The binder covers a surface of carbonic anhydrase from Sordariomyceta that centres on a beta strand rich in valine, methionine, isoleucine and histidine. Helices nearby add mostly hydrophobic side chains, and loops bring in several charged ones.

The target sequence: MPSSPTVQELLKRNAQSAKNHEPIPTLTEISQLPAEQQLPMPKWFIVSCCDNRIDPFEILGLEKWDAVVVRSCAGRIAPQMQNLLFLDNVLHFTDVMIMHHTDCSAELFKNDDLRDILKERAPEESATIEELRLPGFDE

The starting design, a 68-residue minibinder: NNLRVYPYGNYLYIEVNDKKVRLPLKDDDVEVQFAVVPRGKSPDDPNSLLVYIVRIPLEIFLKLYLKQ

Structure prediction before any mutation:
């Protein structure tokens, strides 16, 4: 069974990937591009489940500027609403896309079971734990 | 896992187990698409993951969400 990478291993991977890295513009540089060279503004706000088997860039063949992609457990959009509203003010999205999938872990683990586990770990926080908004499908 | 997405009346329904979320559907403004993530060598493997993709114009989504 492979072990998880250390931070040092991830930094080594970063150094290797940097050899093929294309330069990225600053926001100022983007704003100063001539009209015929303007980068497309991302018009899609995509909320995808956090499951690592689901990669929106891979599944949809997304290029760098096609979309803003955020991840939420169970593909829930509510936790992402402040991000959507804030970024829409900057980017002016046209569409929201929700990506969910079969065999989702939220089917296997109910919110009430998680609350019980959390209360055992921190019983003094039980009232706060009861009020948590959790992604399971039992709510 | 029991997930269903279907139109009914003027709404698009998203059901997860026994819970429903509904979104107004008008004309072709809301789209549902499917992709397959293969479990094995073939996408026809019955254990492959089905990814469903719901696209909603932002203006329609915000009207629905803010009325909640």
């Amino acid at each position: 069974m492979p072990s998880s990478p250390t931070v040092q291993e991830l930094l080594k991977r970063n150094a290797q990937s940097a050899k093929n890295h294309e330069p990225i513009p600053t926001l100022t540089e983007i704003s100063q591009l001539p009209a015929e060279q303007q980068l497309p503004m991302p018009k899609w706000f995509i909320v995808s489940c956090c499951d690592n088997r689901i990669d929106p860039f891979e599944i949809l063949g997304l290029e760098k500027w096609d979309a803003v992609v955020v991840r939420s457990c169970a593909g829930r959009i509510a936790p992402q609403m402040q991000n959507l509203l804030f970024l829409d003010n900057v980017l002016h999205f046209t569409d929201v896309m929700i990506m969910h999938h079969t065999d989702c872990s939220a089917e296997l683990f109910k919110n009430d079971d998680l609350r019980d586990i959390l209360k055992e770990r921190a019983p003094e926080e039980s009232a706060t734990i009861e009020e948590l908004r959790l992604p399971g499908f039992d709510e | 896992n029991n997930l269903r997405v279907y139109p009914y009346g003027n709404y698009l329904y998203i059901e997860v187990n026994d819970k429903k979320v509904r979104l107004p559907l008008k004309d072709d403004d809301v789209e549902v698409q499917f992709a397959v993530v293969p479990r094995g060598k073939s996408p026809d493997d019955p254990n492959s993951l089905l990814v469903y993709i719901v696209r909603i114009p932002l203006e329609i989504f915000l009207k629905l969400y803010l009325k909640q």

Every structure and outcome here is a computed prediction, untested by experiment. Each mutant is made from the running best and compared with it, and its mutations carry forward only if it does better. The first running best is the starting design, which cannot be placed on the target with confidence.

## Mutant 1: Ile56Asn

Problem: Does Ile56Asn undermine the running best?

Solution: Yes, it is predicted to, and it is dropped. Neither design has a reliable pose, so contacts cannot say why. The position lies in the binder's fifth strand, and asparagine generally suits strands less well than isoleucine.

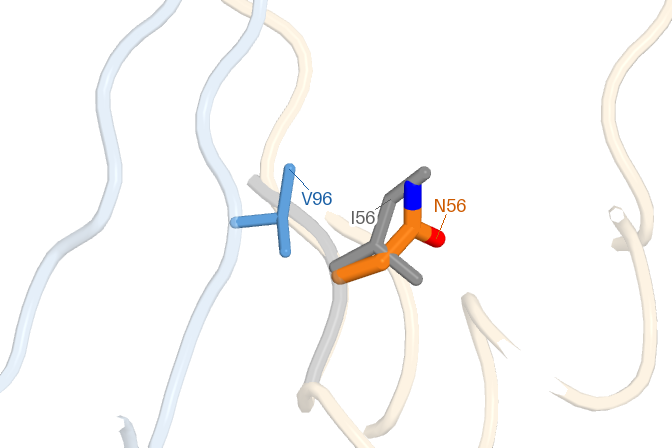
Binder mutation Ile56Asn, with the old side chain gray, the new one orange and target Val96 blue. Here and below, any dashes link polar atoms that lie close in one sampled model; a bond that most other predictions lack is treated as absent in the text.

## Mutant 2: Leu50Phe

Problem: What would you expect Leu50Phe to do to the strength of binding, if anything?

Solution: Probably nothing, the prediction says. An aromatic ring replaces leucine in the fifth strand, but the binder's placement remains uncertain, and leucine stays.

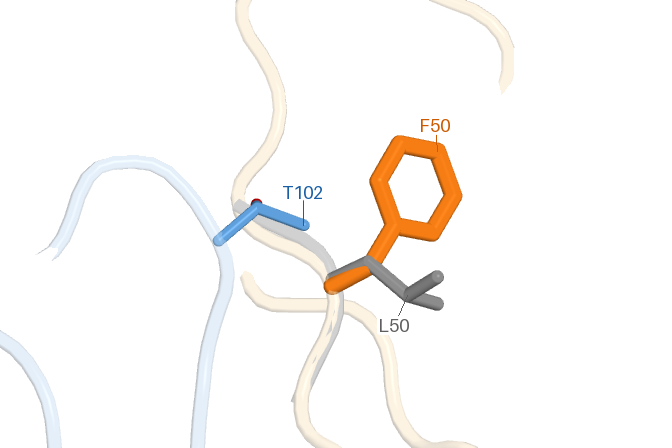
Binder mutation Leu50Phe with target Thr102.

## Mutant 3: Leu50Ala

Problem: How would you describe the impact of Leu50Ala on predicted binding?

Solution: Negligible, most likely. Shrinking this side chain does no more to settle the pose than enlarging it, so the starting design stands.

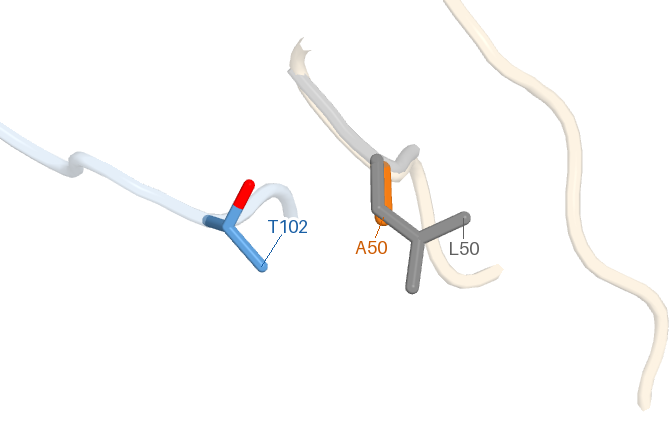
Binder mutation Leu50Ala with target Thr102.

## Mutant 4: Leu49Gly and Tyr52Phe

Problem: Do Leu49Gly and Tyr52Phe set the running best back?

Solution: Yes, the pair is computed to be worse and is discarded. Glycine may loosen the fifth strand, and phenylalanine lacks tyrosine's hydroxyl, but there are no trustworthy contacts to consult and neither mutation can be singled out.

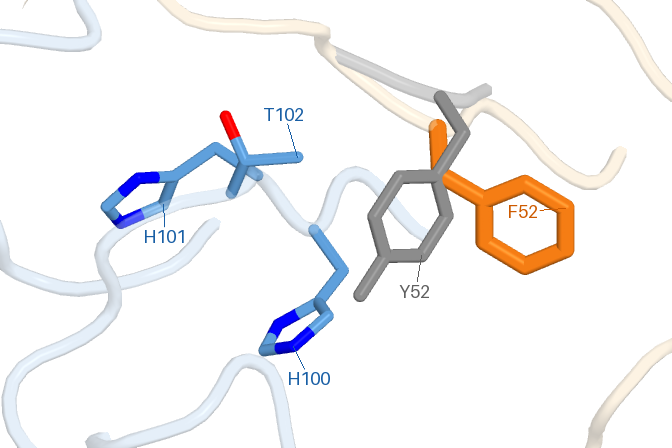
Binder mutation Tyr52Phe with target His100, His101 and Thr102.

## Mutant 5: Asn1Gln and Tyr52Ile

Problem: What should Asn1Gln and Tyr52Ile do to binding strength?

Solution: Probably nothing, as modelled. The binder's first side chain lengthens and its fifth strand loses a ring, still without a dependable pose. Neither mutation is kept.

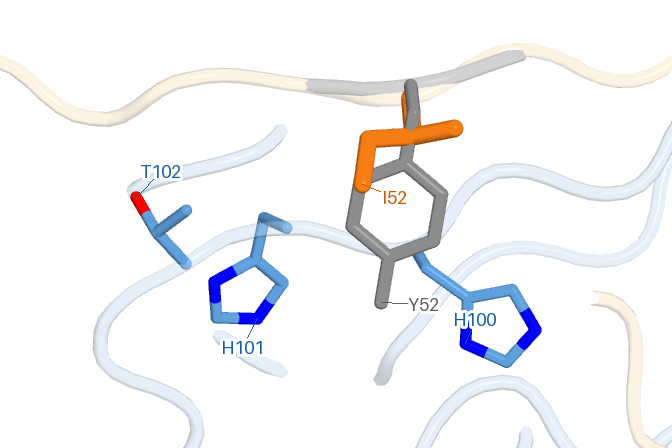
Binder mutation Tyr52Ile with target His100, His101 and Thr102.

## Mutant 6: Tyr65Trp

Problem: What impact does Tyr65Trp have on computed binding?

Solution: Most likely a negligible one. A larger aromatic group on the binder's helix leaves its placement unresolved, and tyrosine remains.

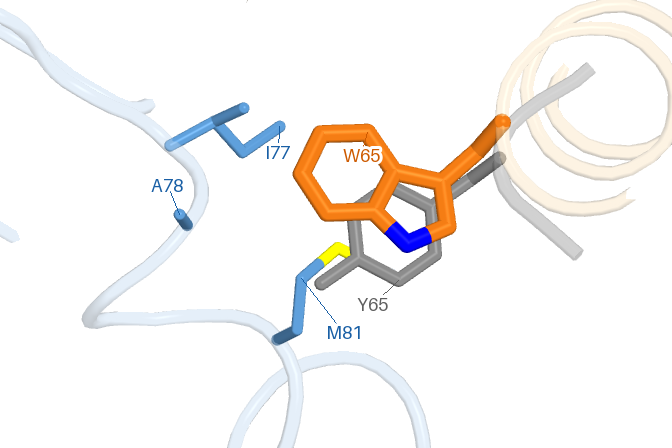
Binder mutation Tyr65Trp with target Ile77, Ala78 and Met81.

## Mutant 7: Phe61Asn

Problem: Does Phe61Asn undercut the running best?

Solution: Yes, the prediction worsens, so phenylalanine stays. A small polar amide may deprive the binder's helix of hydrophobic packing, though neither design offers reliable contacts to confirm this.

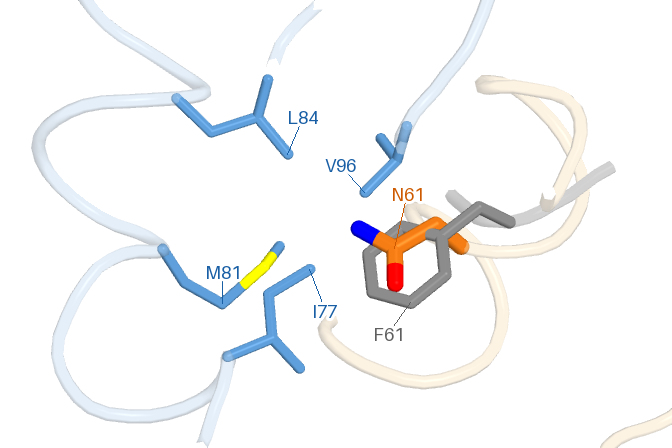
Binder mutation Phe61Asn with target Ile77, Met81, Leu84 and Val96.

## Mutant 8: Val54Ile

Problem: What would you expect Val54Ile to do to binding?

Solution: Probably strengthen it, according to the prediction, and this mutant becomes the running best. A confident pose now appears, with binder Ile54 lying against target Ile98 and their backbones hydrogen bonded. Isoleucine keeps valine's strand-friendly branching and adds a carbon, which may help the fifth strand settle alongside the target's strand.

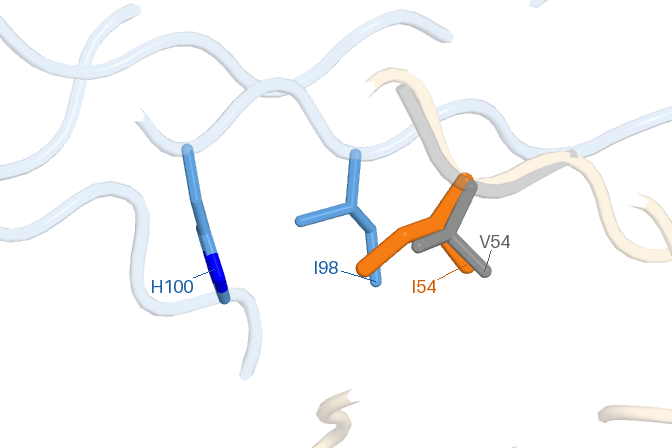
Binder mutation Val54Ile with target Ile98 and His100.

## Mutant 9: Leu3Ile and Ile53Lys

Problem: How would you describe the joint impact of Leu3Ile and Ile53Lys?

Solution: Strongly negative for predicted binding, so both are dropped. In the running best, binder Leu3 in the first strand rests on target Ile77, Ala78 and Met81, while binder Ile53 in the fifth meets target Met97 and Met99. The mutant can no longer be placed reliably. A charge beside the methionines is a plausible cause, but this pair alone cannot establish it.

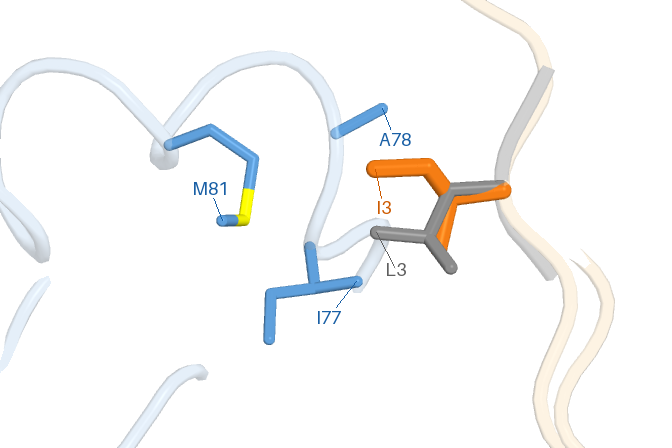
Binder mutation Leu3Ile with target Ile77, Ala78 and Met81.

## Mutant 10: Asn2Asp and Tyr52Ile

Problem: Do Asn2Asp and Tyr52Ile undermine what the running best already does well?

Solution: Yes, they are predicted to, and neither is kept. Beforehand, binder Asn2 grazes target Arg133, and binder Tyr52 lies across target His100 and Thr102, pairing its backbone with that histidine's. Afterwards the pose is uncertain, perhaps because the ring's broad contact is gone.

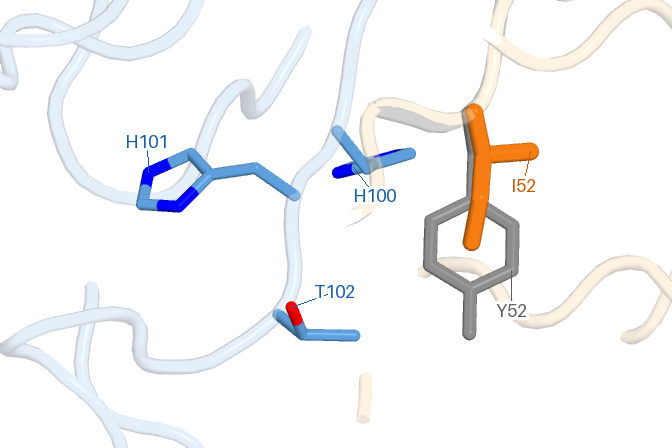
Binder mutation Tyr52Ile with target His100, His101 and Thr102.

## Mutant 11: Asn2Asp and Leu3Ile

Problem: What, if anything, should Asn2Asp and Leu3Ile do to binding strength?

Solution: Probably nothing, as computed, and the running best stands. Binder Asp2 turns a glancing contact with target Arg133 into a salt bridge, while binder Ile3 meets target Ile77, Ala78 and Met81, as leucine does. The bridge joins two loops and may only repay the cost of shedding water. Since these mutations are tolerated together, suspicion shifts to their partners in the previous two mutants.

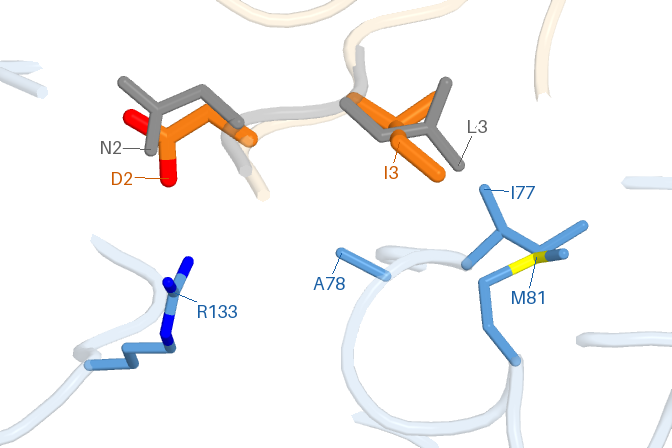
Binder mutations Leu3Ile and Asn2Asp with target Ile77, Ala78, Met81 and Arg133.

## Mutant 12: Val51Ala

Problem: How would you judge the impact of Val51Ala on modelled binding?

Solution: Negative, most likely, and it is discarded. Binder Val51, in the fifth strand, presses against target Met99. Alanine only brushes that residue and the target's Ile54, Ile59, His100 and His101, which suggests that a lone methyl underfills the space.

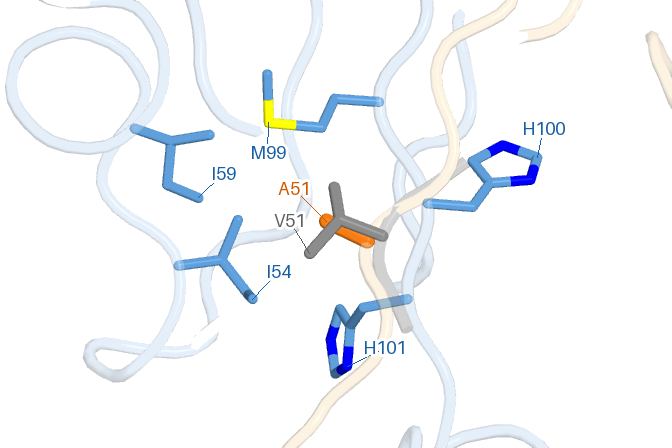
Binder mutation Val51Ala with target Ile54, Ile59, Met99, His100 and His101.

## Mutant 13: Ile53Lys

Problem: Does Ile53Lys alone undermine the running best?

Solution: Yes, predicted binding suffers severely, and isoleucine stays. Packing against target Met97 and Met99 gives way to an unresolved pose. Lysine is thus enough to produce a loss like that of mutant 9, probably because methionines cannot compensate a charge drawn out of water.

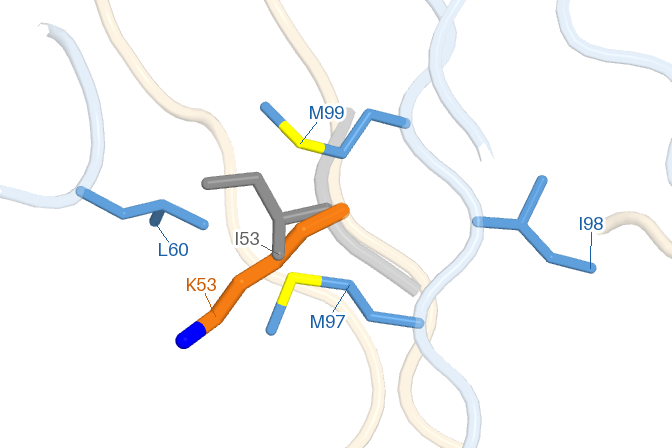
Binder mutation Ile53Lys with target Leu60, Met97, Ile98 and Met99.

## Mutant 14: Leu49Lys and Leu58Phe

Problem: What would you expect Leu49Lys and Leu58Phe to do to binding?

Solution: Weaken it greatly, the prediction says, so both are dropped. Binder Leu49 ordinarily contacts target Arg53 and Asp103. Binder Leu58, on the helix, nestles against target Leu84, Asp88 and Phe93 and shares a backbone hydrogen bond with target Thr94. The mutant has no dependable pose. Lysine might repel the arginine, or phenylalanine might crowd its site, but the effects cannot be separated.

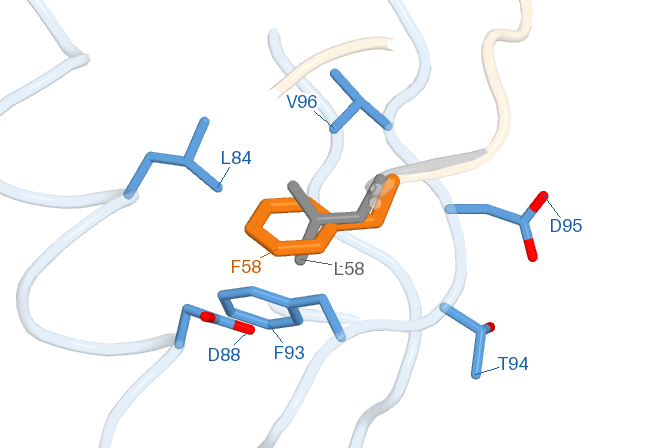
Binder mutation Leu58Phe with target Leu84, Asp88, Phe93, Thr94, Asp95 and Val96.

## Mutant 15: Phe61Tyr

Problem: How would you describe the impact of Phe61Tyr on predicted binding?

Solution: Sharply negative, most likely, and it is not kept. Binder Phe61 sits against target Ile77, Met81 and Leu84, and with tyrosine the placement becomes uncertain. The added hydroxyl probably finds no partner on this oily patch. Asparagine also fares worse here, consistent with a need for a nonpolar side chain.

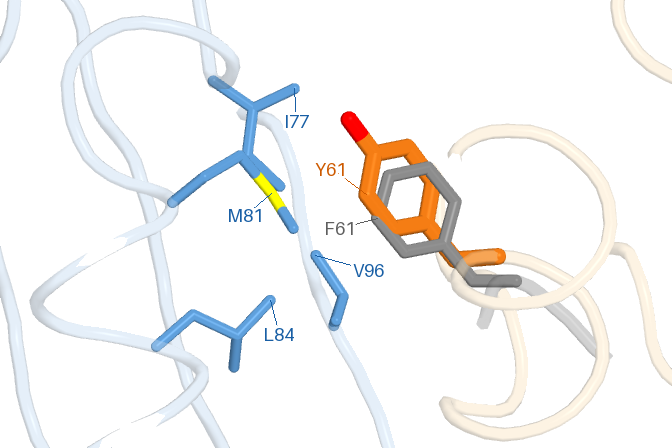
Binder mutation Phe61Tyr with target Ile77, Met81, Leu84 and Val96.

## Mutant 16: Leu64Ile

Problem: Does Leu64Ile undermine what the running best does well?

Solution: No, it builds on it with a large predicted gain, joining Val54Ile in the new running best. Neither leucine nor isoleucine at this helix position touches the target consistently. Elsewhere, binder Asn2 gains a hydrogen bond to target Arg133, but the contacts do not explain so large an effect. Better packing within the binder is one possibility.

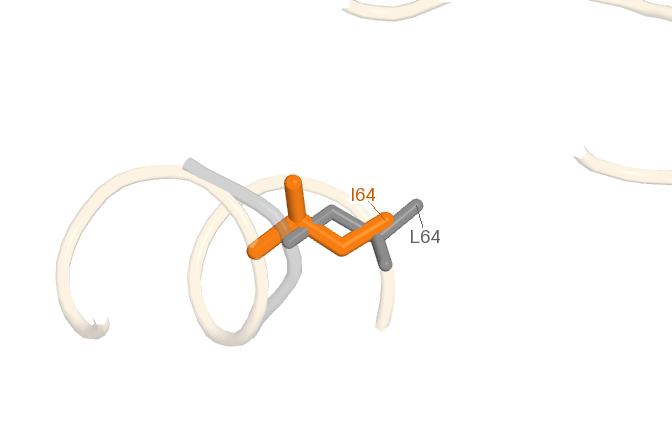
Binder mutation Leu64Ile, with no target residue near enough to draw.

## Mutant 17: Val51Ile and Pro57Asn

Problem: What should Val51Ile and Pro57Asn do to the strength of binding?

Solution: Probably strengthen it, as modelled, and both enter the running best. Binder Ile51 meets target Met99 as valine does, and binder Asn57, like proline, only skims target Thr94 and Asp95. Binder Leu58 and Leu62 gain packing against target Thr94 and Leu85, respectively. Meanwhile binder Asn2 loses its hydrogen bond to target Arg133, and binder Ile54 its packing against target Ile98. Isoleucine may fill its space better, or removing proline may let the helix settle, but neither can be credited alone.

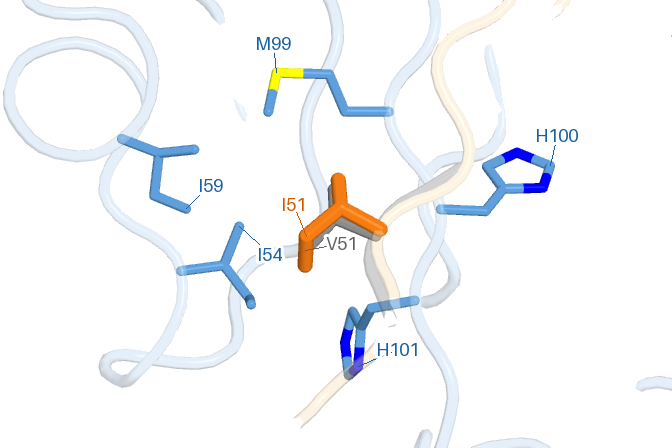
Binder mutation Val51Ile with target Ile54, Ile59, Met99, His100 and His101.

## Mutant 18: Ile53Lys

Problem: What is the impact of Ile53Lys on computed binding in this new background?

Solution: Heavily negative, most likely, and it is again discarded. Binder Ile53 rests on target Met97, and lysine leaves no reliable pose. The intervening gains apparently cannot offset a charge at this hydrophobic spot.

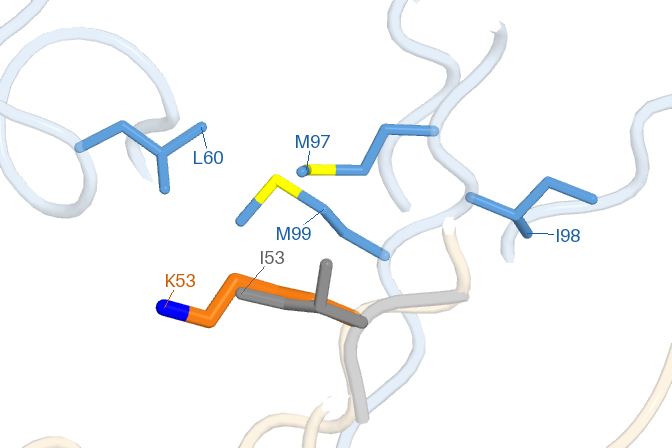
Binder mutation Ile53Lys with target Leu60, Met97, Ile98 and Met99.

## Mutant 19: Tyr52Ile

Problem: Does Tyr52Ile by itself undermine the running best?

Solution: Yes, predicted binding weakens, so tyrosine stays. Isoleucine preserves the backbone hydrogen bond and packing with target His100 but loses tyrosine's contact with target Thr102. Binder Leu58 also stops packing against target Thr94, while binder Arg39 gains a salt bridge to target Asp103 and comes near the like charge of target Arg53. The ring's reach seems to matter once the binder is seated, which may be why mutant 5 shows no cost.

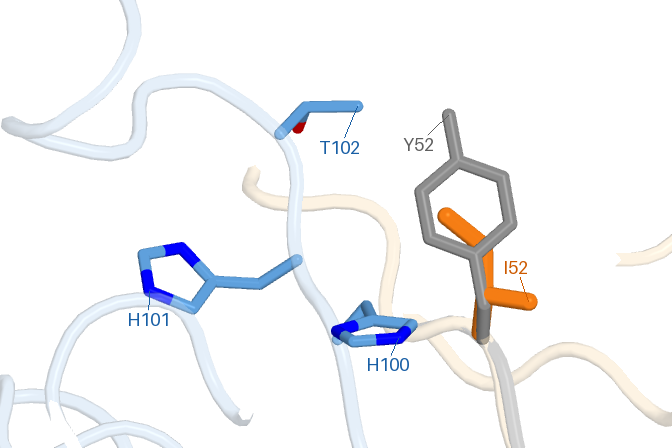
Binder mutation Tyr52Ile with target His100, His101 and Thr102.

## What this target wants

The best design overall carries Val51Ile, Val54Ile, Pro57Asn and Leu64Ile, and is predicted to bind far better than the start, with a confidently modelled interface.

Its sequence: NNLRVYPYGNYLYIEVNDKKVRLPLKDDDVEVQFAVVPRGKSPDDPNSLLIYIIRINLEIFLKIYLKQ

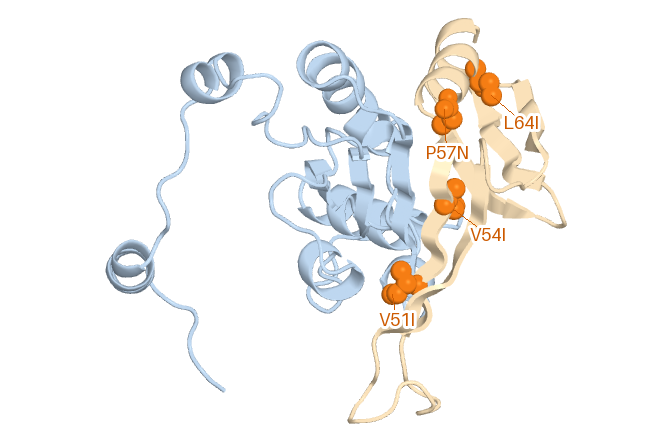
The final complex, with the target pale blue, the binder pale orange and the side chains that differ from the start as orange spheres.

The predictions favor a binder that pairs a strand with the target's own. Binder Leu50, Tyr52, Ile54, Ile56 and Leu58 form backbone hydrogen bonds with target Thr102, His100, Ile98, Val96 and Thr94, respectively. Along this stretch, the favored side chains are branched and hydrophobic at binder positions 51 and 53, facing target Met99 and Met97, with tyrosine at 52 and isoleucine at 54 and 56. Binder Arg55, never varied, lies against target Trp44 and forms a salt bridge with target Asp95.

They also favor hydrophobic cover for target Ile77, Met81, Leu84 and Leu85, supplied by binder Leu3, Leu58, Phe61, Leu62 and Tyr65. Isoleucine is preferred at binder position 64, despite making no steady contact with the target.

Extra salt bridges in the mutants bring no evident net gain. The binder changes that the predictions warn against are lysine at 53, a polar group at 61, asparagine at 56, alanine at 51 and loss of the ring at 52.